How does an antibody grip a site that is part irregular loop and part helix? On mouse RanBP-type and C3HC4-type zinc finger-containing protein 1, cysteine-rich loops offered exposed backbone among charged side chains, while a neighboring helical stretch mixed glutamates with alanine, leucine and tyrosine. Every structure and binding outcome here came from computation, and none was measured.

The target sequence: GPLGSPEPVGWQCPGCTFINKPTRPGCEMCCRARPETYQIPASYQPDEEERARLAGEEEALRQYQQ

The starting antibody Fv: VH: QVQLQQPGAELVKPGASVKLSCKASGYTSTFAYIHWVKQRPGRGLEWIGRILIDSGITAYNEKFKSKATLTVDKPSSTAYMALSSLTSADSAVYYCARVDFYGNIQTWYWGQGTTLTVSS VL: QAVVTQESALTTSPGETVTLTCRSSTGAVTEGHWPNWVQEKPDHLFTGLIGGTSKRLPGVPARFSGSLIGDKAALTITGGQTEDEAIYFCALVIGLDNVFGGGTKLTVL

Predicted complex (target, then binder):
């Protein structure tokens, strides 16, 4: 993009620098997990597929915590 | 419970190709990686590569880039590894392993492996 | 090409504490190498134990713990049991690759 472009929306993998969508729990390139300190922006609008994945991840985590 | 089903054995001739399968069941998350790992006696485990289920993005160990091709068929929940130009060095047990995420915990589920024998 | 090195064999006794280590040819092992530990029991039964330095996977007994000790990743079995006799592999993420160690055969006598 042009010089001075705003940073892309998402989290930068601490190990390989790839910028991942906010909702991805792991890096698409290297499998490292999303940093615990990353906050998904309130303005981020997940698409239908992302919402379904997030719901499944919530259910899986709930079962793990029981 | 997440389970991975692999054929127990494959017998093929040198020079041929083979496509090994790995069928997943029991998962609730669609964000996952499938890794493929080669095991030969005395050589430990060799990571071949991985494929991201939802996008098909792959990464390969350089040693295997010309040998292995990873694909996934989402409707059947089956991952595949194609191995080409087989030689006796390709005789090994091949595992698939699925990585799911529970928060920041990566949980690895392993298949039982396919024993590939490359013999005349 | 990175090499991950583990003890080839260790012997322990029931009730004893044993520590297995995992080092990288590229330098000190850090959290970013995402150390994973997996147990192999007879007939190719692989079970994940640790999914990132110290994060014990569901169902894994509390006697298994992971850590970084000095420049290495470590798997510690506190109060080892006879069923812990197995081969233990570590894997590190180096660059984009997963690199497995040669495995440590743990004998419990």
């Amino acid at each position: 993009g042009p010089l001075g472009s705003p940073e892309p929306v998402g989290w930068q993998c601490p190990g390989c620098t790839f910028i991942n969508k906010p909702t991805r729990p792991g890096c698409e390139m290297c499998c490292r997990a999303r940093p615990e300190t990353y906050q998904i922006p309130a303005s981020y609008q997940p698409d239908e597929e992302e919402r379904a994945r997030l719901a499944g991840e919530e259910e899986a985590l709930r079962q793990y915590q029981q | 419970q997440v389970q991975l089903q692999q054929p127990g054995a494959e017998l093929v001739k040198p020079g041929a190709s083979v496509k090994l399968s790995c069928k997943a069941s029991g998962y609730t998350s669609t964000f996952a990686y499938i890794h493929w790992v080669k095991q030969r006696p005395g050589r430990g485990l060799e990571w071949i590569g991985r494929i991201l289920i939802d996008s098909g993005i792959t990464a390969y160990n350089e040693k295997f880039k010309s040998k292995a091709t990873l694909t996934v068929d989402k409707p059947s929940s089956t991952a595949y590894m194609a191995l080409s130009s087989l030689t006796s060095a390709d005789s090994a047990v091949y595992y698939c392993a699925r990585v799911d995420f529970y928060g920041n915990i990566q949980t690895w589920y392993w298949g039982q492996g396919t024993t590939l024998t490359v013999s005349s | 090409q990175a090499v991950v090195t583990q003890e080839s064999a260790l012997t322990t006794s029931p009730g004893e504490t044993v520590t297995l280590t995992c080092r990288s040819s590229t330098g000190a092992v850090t959290e970013g190498h995402w150390p994973n530990w997996v147990q192999e029991k007879p007939d190719h039964l692989f079970t994940g134990l640790i999914g990132g330095t110290s994060k014990r996977l569901p169902g894994v007994p509390a006697r298994f713990s992971g850590s970084l000790i000095g420049d290495k990743a470590a798997l510690t079995i506190t109060g080892g049991q006879t069923e812990d006799e197995a081969i233990y592999f570590c894997a590190l993420v180096i660059g984009l690759d997963n690199v497995f160690g040669g495995g440590t055969k743990l004998t419990v006598l």

H: and L: mark the antibody's heavy and light chains, and unprefixed residues belong to the target. Numbering is sequential along each chain.

The first mutant, H:S29N, was predicted to favor binding. In CDR-H1, serine had only grazed E57, whereas asparagine packed against it. The slightly longer polar side chain probably reached the helix more easily, and this became the running best.

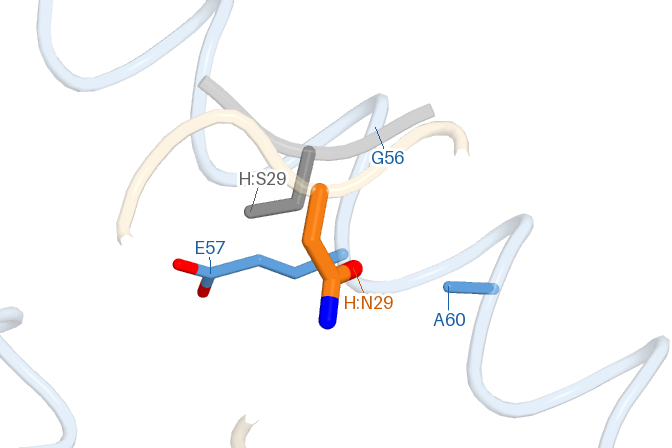
H:S29N near G56, E57 and A60, with the old side chain gray, the new one orange and target residues blue. Each close-up shows one of several predicted models, with close polar atoms joined by dashes; the text counts only contacts that most of the models share.

With L:W34E, modelled engagement strengthened again. Tryptophan in CDR-L1 had rested against R32 and A33. Glutamate kept the R32 packing and hydrogen-bonded to the A33 backbone, which apparently outweighed a few contacts lost elsewhere. The edit joined the running best.

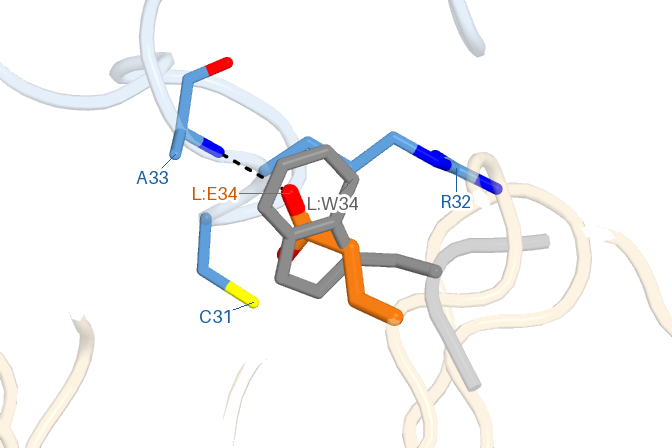
L:W34E beside C31, R32 and A33.

Predicted affinity stayed about level with L:G32D. Aspartate added packing on P14 and kept glycine's hydrogen bond to R32, which used the antibody's backbone and needed no side chain. The edit was not kept.

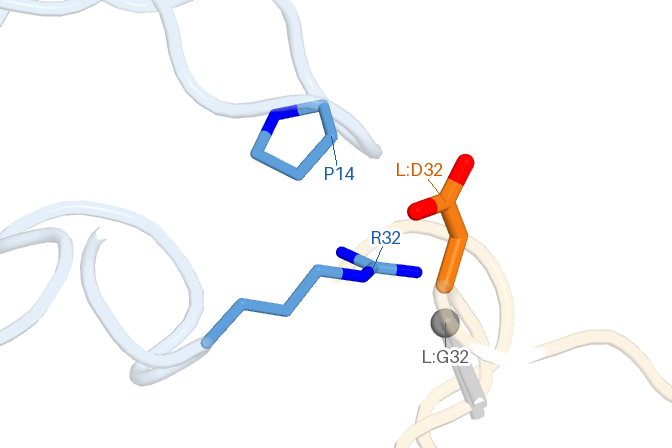
L:G32D with P14 and R32.

H:Y102W was computed to be unfavorable. In CDR-H3, tryptophan touched A60, L61 and Y64 just as tyrosine had, but hydrogen bonds from H:T28, H:Q106 and H:T107 disappeared. The bigger ring may have shifted the surrounding loops, and tyrosine stayed.

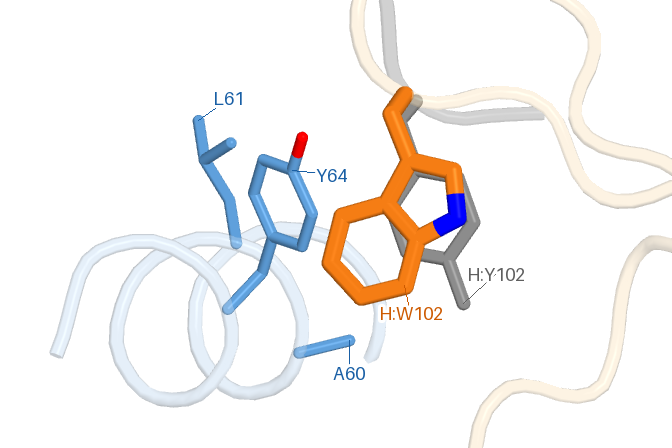
H:Y102W against A60, L61 and Y64.

The L:E34F mutant was expected to engage less well than the running best. Phenylalanine packed on R32 and A33, much as the original tryptophan had, but could not make glutamate's hydrogen bond. Both aromatics had now trailed glutamate, suggesting that this spot rewarded a polar partner for the backbone.

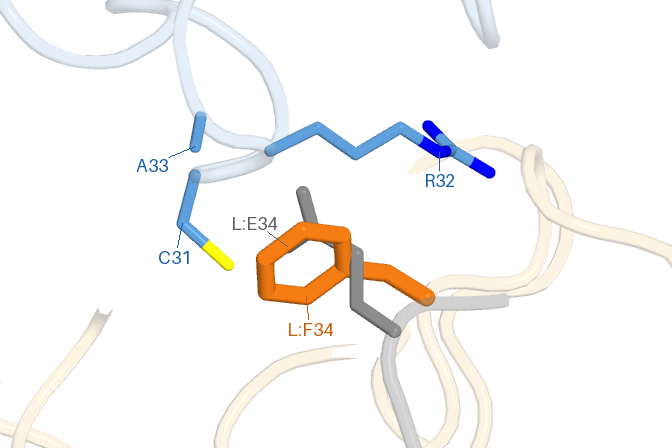
L:E34F beside C31, R32 and A33.

Predicted affinity fell with H:N29F. Asparagine had lain lightly against G56, E57 and A60, while phenylalanine found no lasting contact, and the neighboring H:T28 lost its hydrogen bond to G56. A large hydrophobic ring seemed a poor match for this edge of the helix.

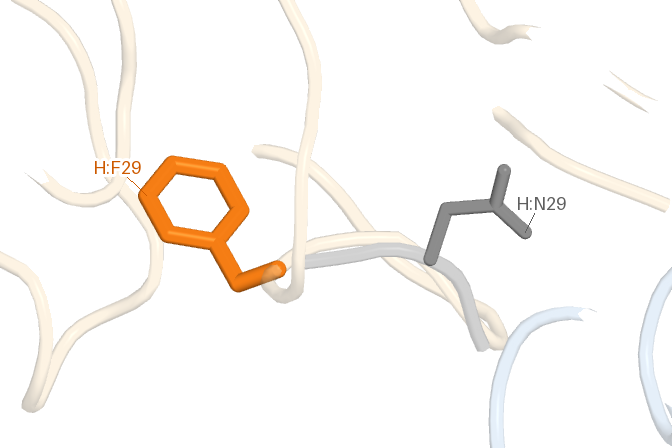
H:N29F, with the old binder laid onto the new pose and no target residue close enough to draw.

H:I57G was also unfavorable in the model. Isoleucine in CDR-H2 had only brushed E28, and glycine lost even that. H:R50 also came off C30, and H:Q106 lost its bond to C31, so isoleucine may have mattered mainly by supporting its surroundings.

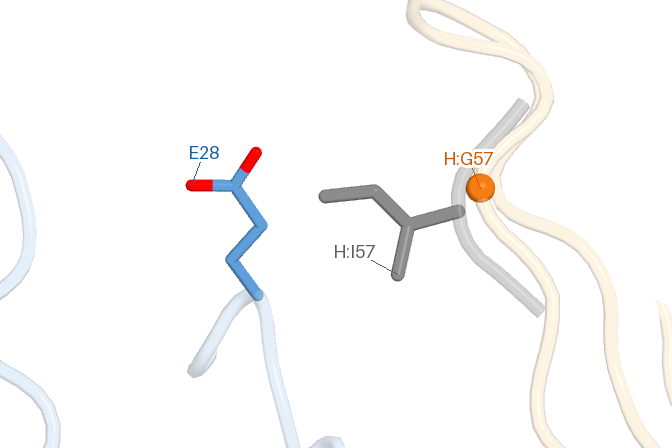
H:I57G near E28.

With H:F31W, engagement was predicted to hold roughly steady. Phenylalanine in CDR-H1 had covered R24, P25 and G26. Tryptophan kept R24 and P25 and reached E28 and R53, while H:D54 switched its salt bridge from R24 to R53. The trade looked even, and phenylalanine stayed.

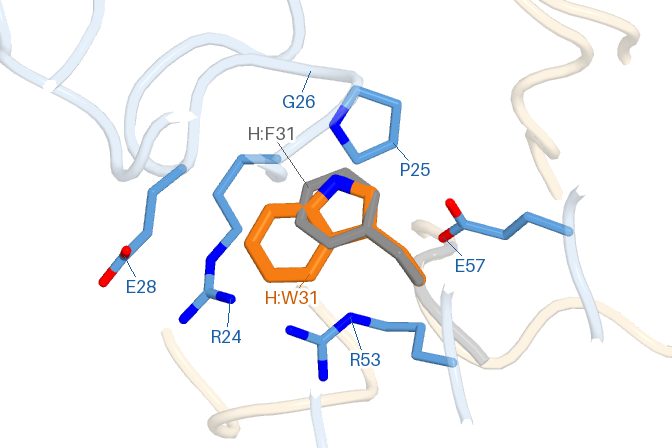
H:F31W among R24, P25, G26, E28, R53 and E57.

Computed affinity dropped with H:Y102R. Of tyrosine's partners A60, L61 and Y64, arginine kept only A60, and the same hydrogen bonds vanished as with tryptophan. A long, charged side chain probably fitted this largely nonpolar patch badly.

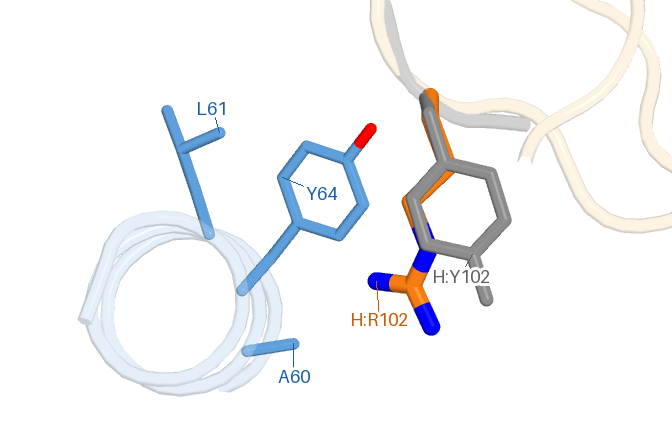
H:Y102R against A60, L61 and Y64.

H:Y102P was predicted to be favorable. Proline gave up A60 and L61 and touched only Y64, but H:N29 settled onto A60, H:T28 packed on E59, and H:Y33 regained a hydrogen bond to the E28 backbone. Given the tryptophan and arginine results, a compact, rigid residue may have let CDR-H1 seat better on the helix. Although H:D54 lost its salt bridge to R24 and H:N104 its hydrogen bond to E36, this became the running best.

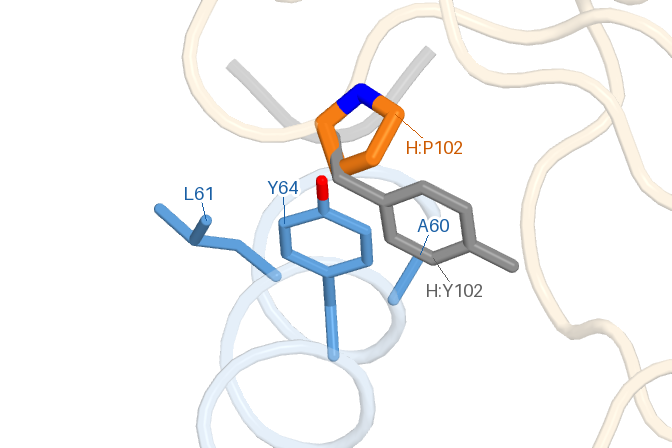
H:Y102P against A60, L61 and Y64.

The H:F31L mutant's modelled engagement faded. Phenylalanine had been spanning R24, P25, G26 and E28, whereas leucine held none of them consistently, and H:T28 lost its grip on the helix. Since tryptophan had been tolerated, the position seemed to need a broad aromatic face.

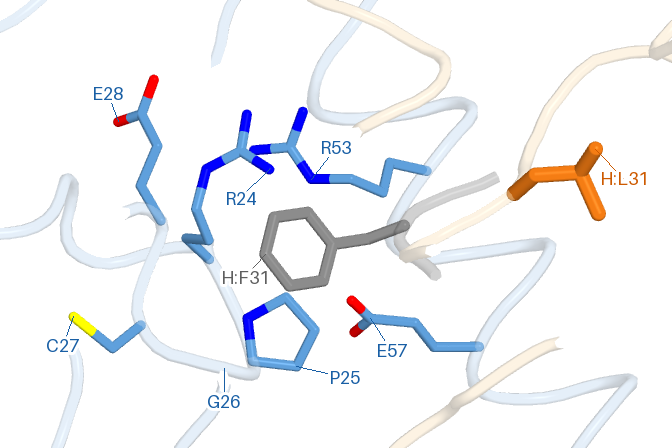
H:F31L among R24, P25, G26, C27, E28, R53 and E57.

Predicted affinity went down with H:G103S. Glycine in CDR-H3 had skimmed L61, and serine added only a faint touch on Q65. Meanwhile H:T28 lost its bonds to G56 and A60. The loop may have needed glycine's small size or backbone freedom next to the new proline.

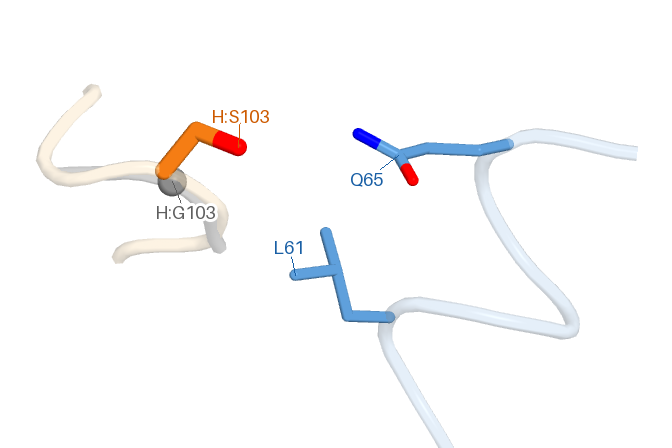
H:G103S near L61 and Q65.

L:P58L came out unfavorable in the calculations. Like proline, leucine in CDR-L2 packed on Y64, and its backbone added a hydrogen bond to that residue. However, H:T107 lost both its packing and its hydrogen bond there, so the exchange was probably a poor one.

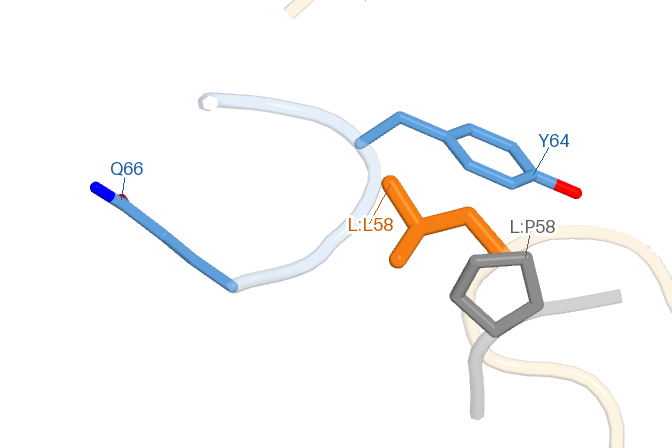
L:P58L beside Y64 and Q66.

The H:T30Y mutant was expected to bind more weakly. Threonine had scarcely reached R53, while tyrosine packed on R53 and G56. Yet H:T28 lost its contacts with E59 and A60, and H:N29 left E57, suggesting that the ring gained its place at its neighbors' expense.

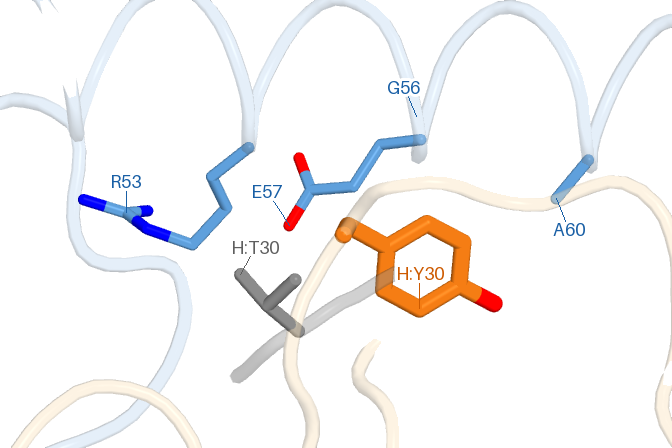
H:T30Y near R53, G56, E57 and A60.

Predicted affinity was again about flat when L:G32D was tried on the running best that now carried H:P102. Aspartate once more touched P14 and preserved the backbone bond to R32, and glycine was retained.

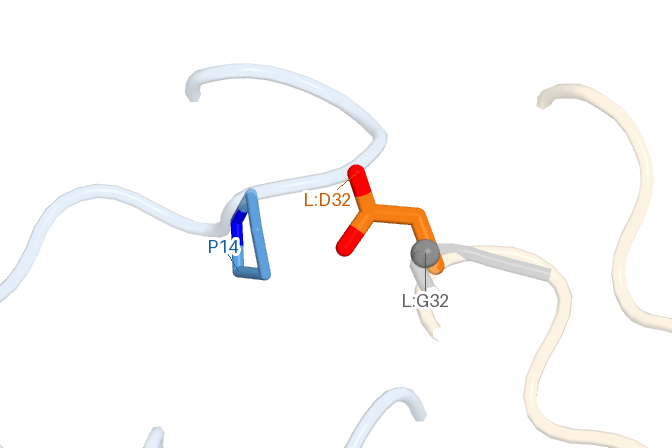
L:G32D beside P14.

H:R50I was predicted to be strongly unfavorable. Arginine in CDR-H2 had hydrogen-bonded to the M29 backbone and packed on C30 and C31. Isoleucine, shorter and with no side-chain donor, kept only C31, and H:T28 lost its helix contacts too. Arginine appeared to anchor the whole arrangement.

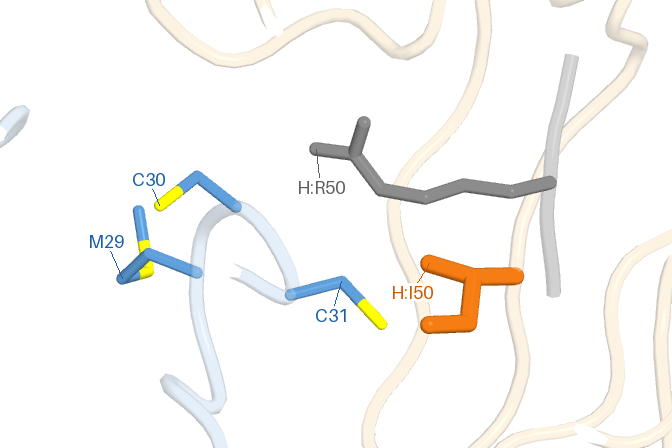
H:R50I against M29, C30 and C31.

The best design overall combined H:S29N, L:W34E and H:Y102P. It was predicted to bind far better than the start, with a confidently modelled interface.

Its sequence: VH: QVQLQQPGAELVKPGASVKLSCKASGYTNTFAYIHWVKQRPGRGLEWIGRILIDSGITAYNEKFKSKATLTVDKPSSTAYMALSSLTSADSAVYYCARVDFPGNIQTWYWGQGTTLTVSS VL: QAVVTQESALTTSPGETVTLTCRSSTGAVTEGHEPNWVQEKPDHLFTGLIGGTSKRLPGVPARFSGSLIGDKAALTITGGQTEDEAIYFCALVIGLDNVFGGGTKLTVL

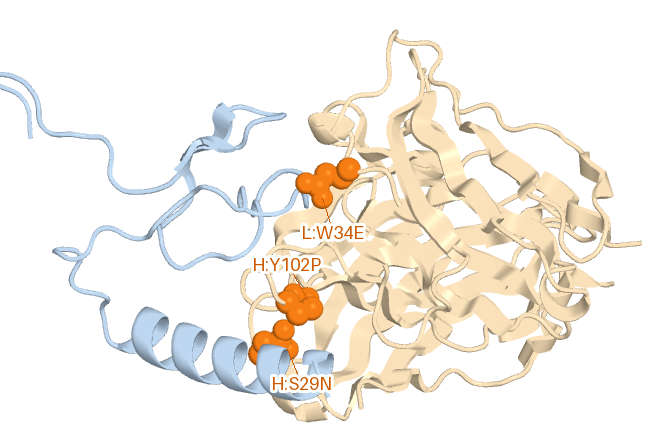
The whole final complex, with the target pale blue, the binder pale orange and side chains that differ from the start shown as orange spheres.

The predictions favored a binder that satisfied the exposed backbone of the target's cysteine-rich loop. H:R50 supplied a long hydrogen-bond donor for M29, and glutamate at L:34 suited A33 better than either aromatic. H:Y33 and H:Q106 made further backbone bonds, while L:G32, L:V93 and L:G95 held R32 through their own backbones, though of these only L:G32 was varied. The surface around P25 called for an aromatic at H:31, either phenylalanine or tryptophan.

Along the helix, the predictions favored modest side chains: asparagine at H:29, threonine at H:30, proline at H:102 and glycine at H:103, with L:P58 and H:T107 sharing Y64. Many of the weaker mutants had lost H:T28's hydrogen bonds to the helix backbone. The changes to avoid were added bulk along this helix, stripping the side chain from H:57, and above all trading H:R50 for a short hydrophobic residue.